User: How can a small protein grip a surface where oily side chains lie beside charged ones? The target is ribosomal protein L7Ae from Bacillaceae, and the binder is a 65-residue minibinder.

Target sequence: MTASFLSFLGLAARAGRVKTGDDTVLKEMRKGSLHLVIIASDASPNTQKKFRDKSSYYHVPMLIAKDRDSLGQAIGKHSRVIVGVTDKGFANKLISMLDD

Starting binder: MSWKEYTRLFLEAVAEGNEDEMMKQLIKVSESPGADREAVDLMIRFYVYDEPSALVELKELAKRQ

This is the structural model for those sequences.
Amino acid sequence: MTASFLSFLGLAARAGRVKTGDDTVLKEMRKGSLHLVIIASDASPNTQKKFRDKSSYYHVPMLIAKDRDSLGQAIGKHSRVIVGVTDKGFANKLISMLDD
Amino acid sequence: MSWKEYTRLFLEAVAEGNEDEMMKQLIKVSESPGADREAVDLMIRFYVYDEPSALVELKELAKRQ
């Protein structure tokens, strides 16, 4: 279940459907190209609030999940606090893995 | 195990309606060195995008081995 989420995020990254980094993800969100934002559970309260406010404004689903090291490793990078999914199909599957 | 065996297991999971197993095998193929990119793309088209034609194409690809 948890391992499935990170493994599937890795698939999305290998398929070129993931962006990361504060500015990059916000840019995709403003463009309407972002379909999910994942925020590491160990992100600062300020970062969590910033992205909660932005995701609400732009109507992009947001998940707070895992930690920055796990997210980074899943996408073949160093630690990452913010991961954006740019494909609706992948986004929907990822949400379903963590939704009730 | 080769990506071809994972592809076969994916097709078996489809026949059984086992979506968890389908996802598991898709991930394994995508992680496999030298995996056929077309096979991965077809599995994504079927599993993620619900394209029935992708399954037909995947079965044909599997037969060409």

Advisor: It has to cover the oily patch while leaving polar groups with partners or access to water. Every structure here, and every gain, loss or tie in binding, is computed rather than measured.

Initially, binder M23, L26 and I27 on helix 2 and I44, Y47 and V48 on helix 3 meet a patch that includes target F8, L11, F90 and M97. Binder S30 and Y49 hydrogen-bond to target R14 and D87, respectively. Each step mutates the best design so far.

User: Does K24E/Y49H damage the interface?

Advisor: No, predicted binding improves greatly, and both mutations carry forward. Binder K24 has no lasting partner, whereas E24 hydrogen-bonds to target T2. H49 preserves the tyrosine's hydrogen bond and packing with target D87, using a smaller ring. Either mutation could be responsible.

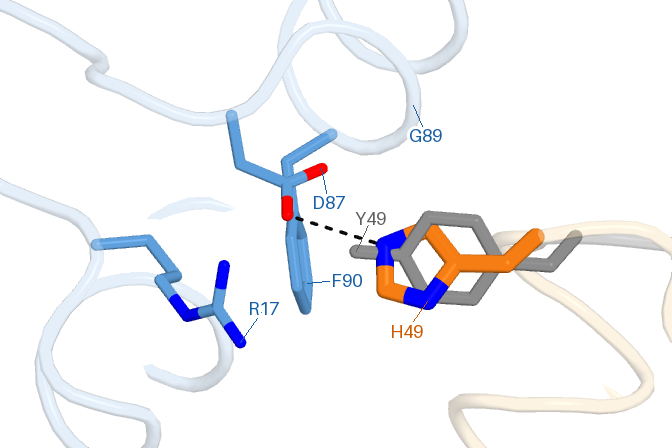
Y49H near target R17, D87, G89 and F90, with the old side chain gray, the new one orange and target residues blue. In every panel, a dashed line is a polar contact in that particular model; the discussion ignores those that don't recur across predictions.

User: Does E24R/S30A gain or lose affinity?

Advisor: It loses predicted affinity. Binder R24 still hydrogen-bonds to target T2, but alanine lacks the hydroxyl that S30 offers target R14. The salt bridge from binder E31 to that arginine also disappears, so the cost plausibly lies there.

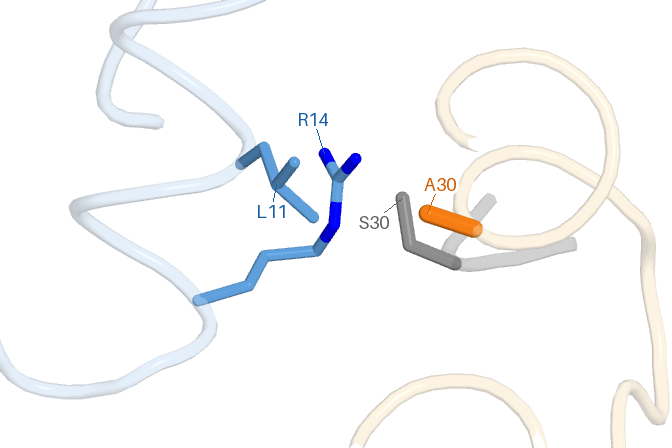
S30A beside target L11 and R14.

User: Is binding lower or higher after E19D/D20E?

Advisor: Neither; it is predicted to be essentially the same, so the design stays unchanged. Both swaps preserve charge, and before and after, these positions only graze target K93 and M1, respectively.

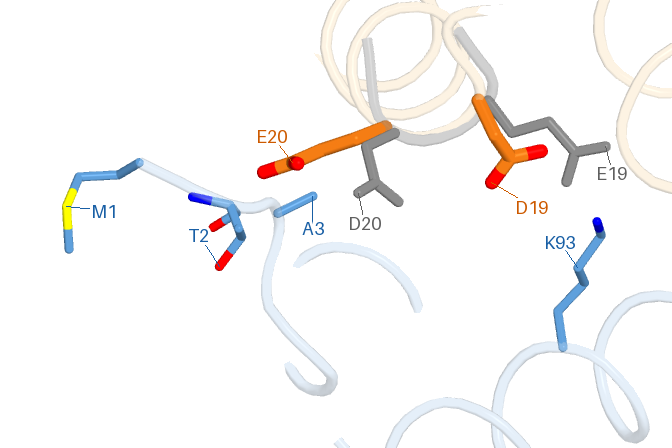
E19D/D20E with target M1, T2, A3 and K93.

User: Does E19D/I27Y/E31I/V48L enhance affinity?

Advisor: No, predicted affinity is greatly diminished, and the binder cannot be placed reliably. Isoleucine cannot reproduce E31's salt bridge to target R14. Larger side chains may also crowd the spots where binder I27 meets target S7 and F8, and V48 meets target G89 and F90.

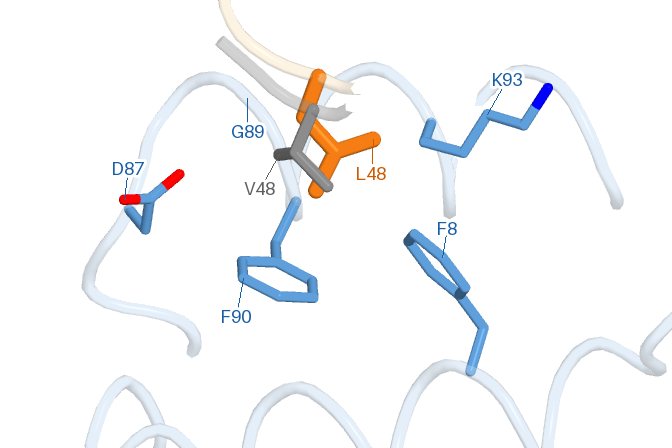
V48L among target F8, D87, G89, F90 and K93.

User: Would switching to L26Y/I27K improve our hit?

Advisor: No, it is a large predicted setback, with no dependable binding arrangement. Binder L26 normally rests against target L11, and I27 against target S7 and F8. A bulky phenol and a charged amine probably suit this oily patch poorly.

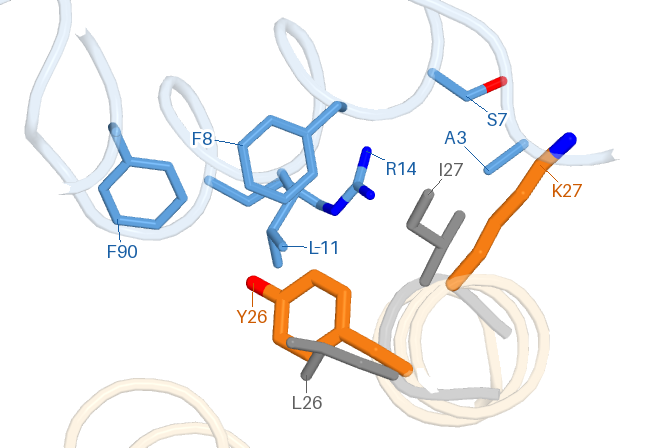
L26Y/I27K overlaid on the earlier design's pose, near target S7, F8, L11 and F90.

User: What is your verdict on E24D/I27L?

Advisor: Unfavourable; modelled binding goes down. The shorter D24 loses the hydrogen bond to target T2. Binder L27 retains target S7 and F8 and adds target L11, so touching more residues does not guarantee a better design.

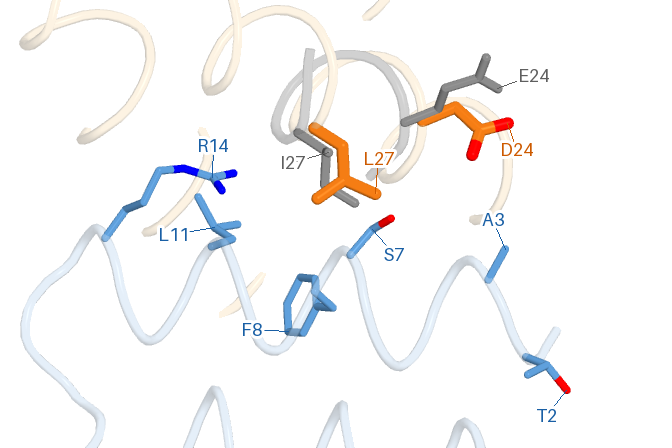
E24D/I27L with target T2, S7, F8 and L11.

User: Does M23A/L26F/E31D/Y47R harm the interface?

Advisor: Yes, binding is expected to suffer badly, and the binder's placement becomes uncertain. Alanine removes most of the side chain covering target A3, F8 and M97, while phenylalanine adds bulk by target L11. The acid facing target R14 shortens, and a positive charge replaces the ring against target K93. Any of these could contribute.

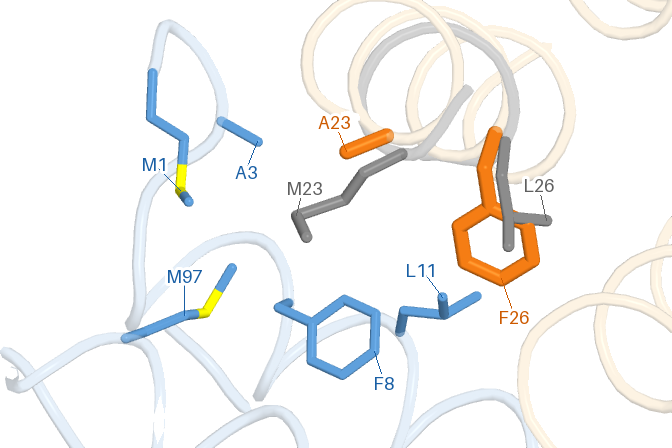
M23A/L26F superimposed on the earlier design's pose, with target A3, F8, L11 and M97.

User: Does affinity rise or fall with S30E/H49R?

Advisor: It falls in the prediction, despite new salt bridges from binder E30, R49 and E19 to target R14, D87 and K93, respectively. Binder E31 loses its own bridge to target R14, and R49 sits near the like charge of target R17. These costs may outweigh the new pairs.

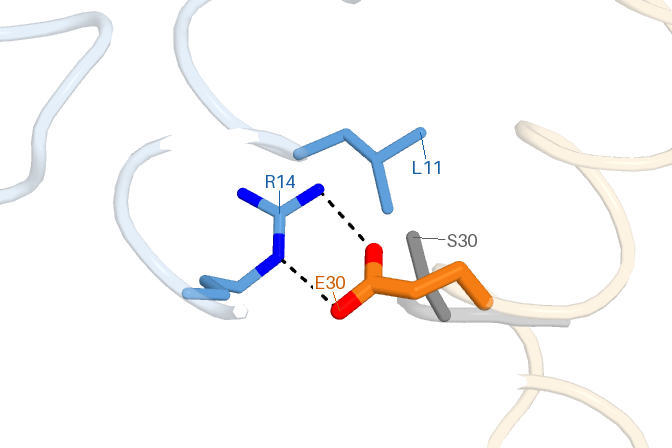
S30E next to target L11 and R14.

User: Where does E24D/E31D leave binding?

Advisor: Lower, by prediction. Binder D24 trades the hydrogen bond with target T2 for packing there and a bond to the backbone of target A3. D31 only brushes target R14, losing the salt bridge. With both charges preserved, reach seems to matter.

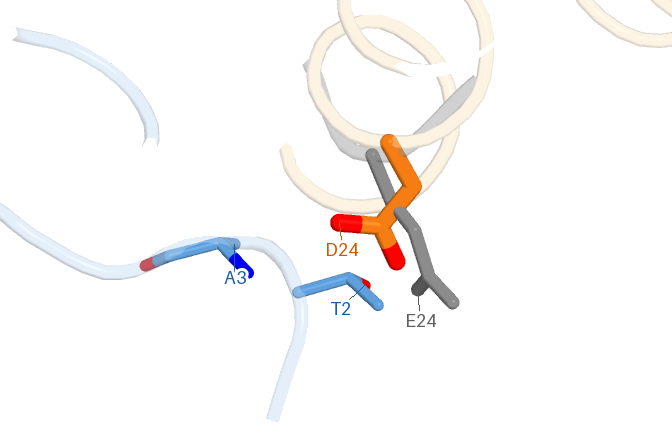
E24D beside target T2 and A3.

User: Does M1P/D41E show enhanced affinity?

Advisor: Yes, predicted affinity is enhanced, and both mutations are kept. Binder position 1 stays clear of the target, but E41, one carbon longer than the unpartnered aspartate, forms a salt bridge with target R17. Binder I27 also gains contact with target L11, and S30 a backbone hydrogen bond with target R14. The bridge is the likeliest explanation, though not an isolated one.

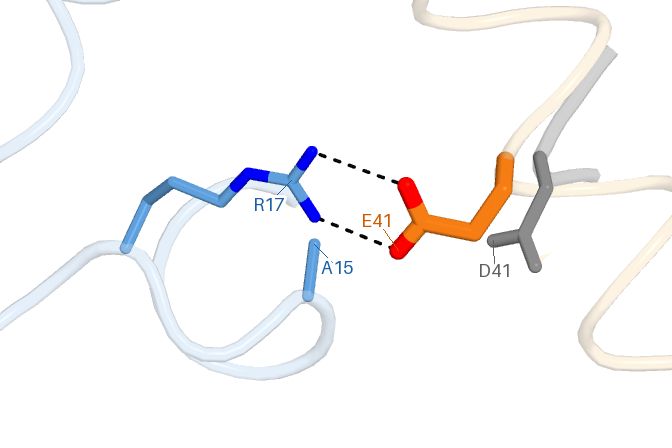
D41E near target A15 and R17.

User: Would adopting L26N/S30A/E41D/I44D be an improvement?

Advisor: No, it is a severe predicted setback, leaving no trustworthy model of the complex. Polar groups replace the binder's hydrocarbon against target L11 and F90, and burying them probably costs favourable contact with water. The hydroxyl serving target R14 also goes, and the acid facing target R17 shortens.

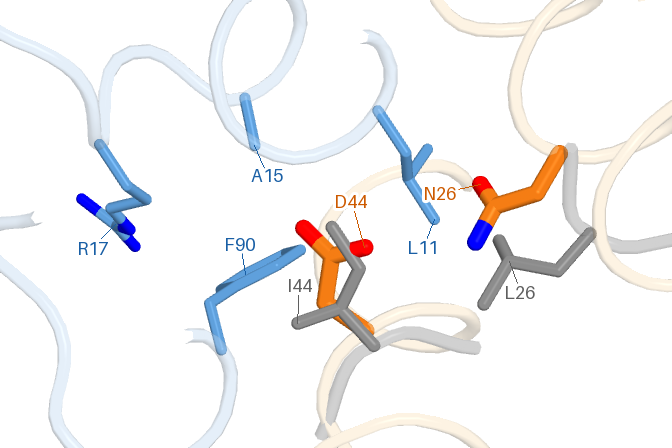
L26N/I44D with target L11, A15, R17 and F90.

User: How would you judge E41D/K63A?

Advisor: Unfavourable; computed binding drops. Binder position 63, on helix 4, has no lasting target contact either way, while D41 loses the bridge to target R17, supporting the value of glutamate's length. Binder Y47 gains contact with target F8, but I27 loses target L11.

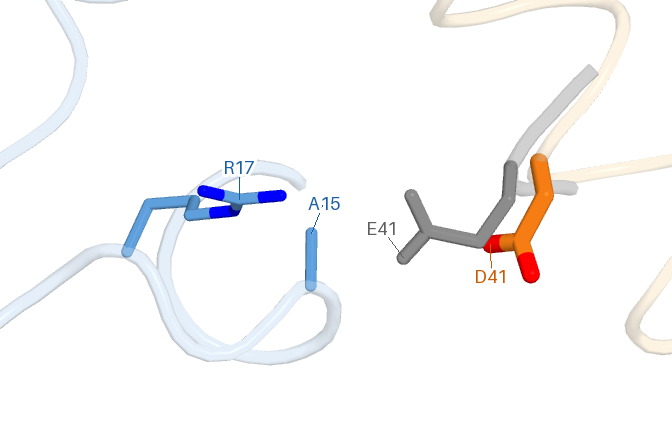
E41D near target A15 and R17.

User: Does E41D/Y47F/H49Y/K63A weaken the interface?

Advisor: Yes, predicted binding suffers greatly. Binder F47 still lies against target K93, and Y49 still hydrogen-bonds to target D87. However, the salt bridges to target R14 and R17 both vanish, as does binder I27's contact with target L11. The larger drop than in the previous step suggests that one or both ring changes add a cost.

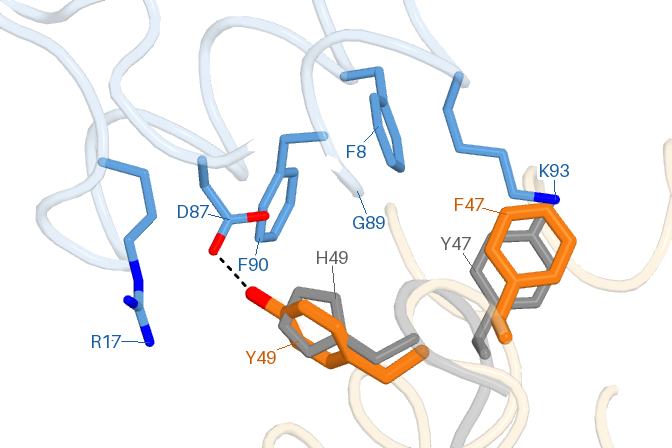
Y47F/H49Y among target F8, R17, D87, G89, F90 and K93.

User: Does L11I/E12R/E16A/A62M gain or lose affinity?

Advisor: It gains predicted affinity, and all four mutations carry forward. These binder positions, three on helix 1 and one on helix 4, make no persistent contact with the target before or after. Contacts do not explain the gain; an effect on the binder's fold or overall charge is possible.

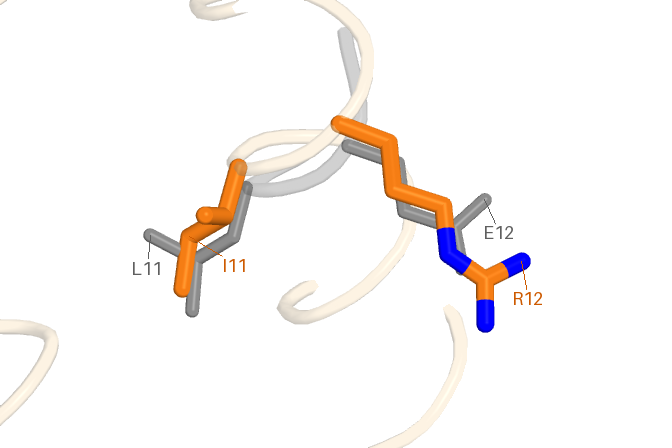
L11I/E12R on the binder, with no target residue close enough to draw.

User: Is binding higher or lower with S30D/E41R/M43Q/H49Y?

Advisor: Much lower, as modelled. Binder D30 forms a salt bridge with target R14, Y49 keeps target D87 and adds target G89, and Y47 gains a backbone hydrogen bond with target K93. Position 43 remains out of contact. Reversing the charge at 41 removes the bridge to target R17, a plausible cost, though tyrosine's return at 49 may also matter.

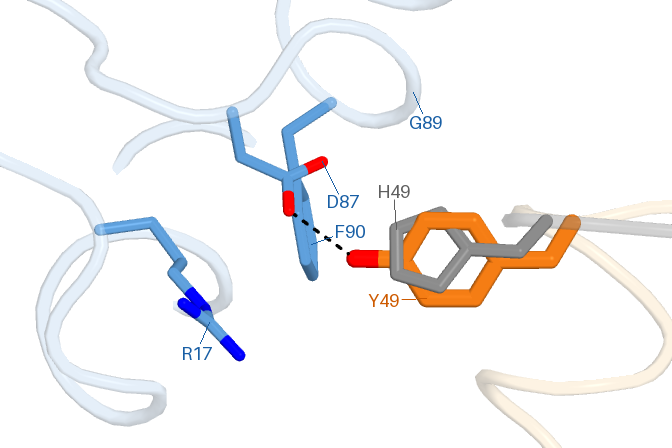
H49Y with target R17, D87, G89 and F90.

User: Is affinity enhanced by L26R/I27A/E31T/E41S?

Advisor: No, expected affinity is sharply diminished, and no convincing bound position emerges. The binder puts a charge by target L11, trims the side chain covering target S7, F8 and L11, and loses the acids paired with target R14 and R17. Both packing and charge pairing probably suffer.

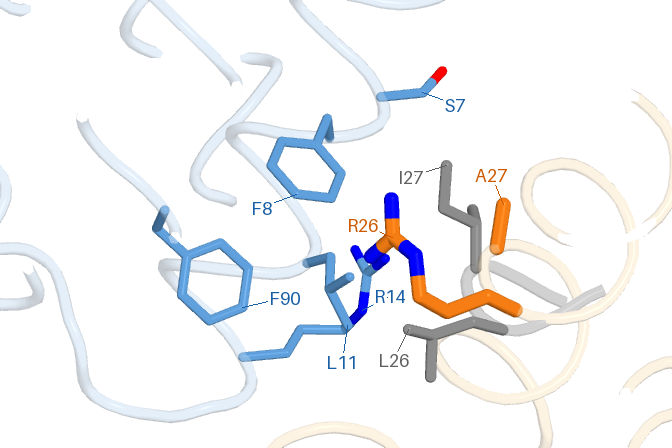
L26R/I27A laid over the earlier design's pose, with target S7, F8, L11, R14 and F90.

User: Which design comes out best, and what does this target want?

Advisor: The best combines K24E/Y49H, M1P/D41E and L11I/E12R/E16A/A62M. It is predicted to bind far better than the start, with a confidently modelled interface.

Final binder: PSWKEYTRLFIRAVAAGNEDEMMEQLIKVSESPGADREAVELMIRFYVHDEPSALVELKELMKRQ

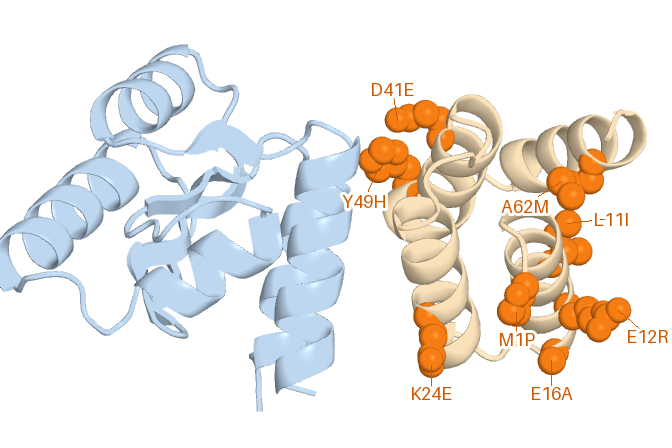
The final complex, with the target pale blue, the binder pale orange and side chains that differ from the start as orange spheres.

The predictions favor keeping the binder's hydrophobic centre: M23 against target F8 and M97, L26 and I27 around target L11, I44 and V48 against target F90, and Y47 along target K93.

Around it, they favor glutamates at binder positions 31 and 41, long enough to reach target R14 and R17. They also favor a small hydroxyl at 30 for target R14, histidine at 49 for target D87, and glutamate at 24, which can reach target T2.

These preferences come from grouped mutations, so individual contributions remain inferences. On that evidence, avoid adding charge or bulk to the centre, hollowing it out, shortening the glutamates, or adding salt bridges that displace existing ones.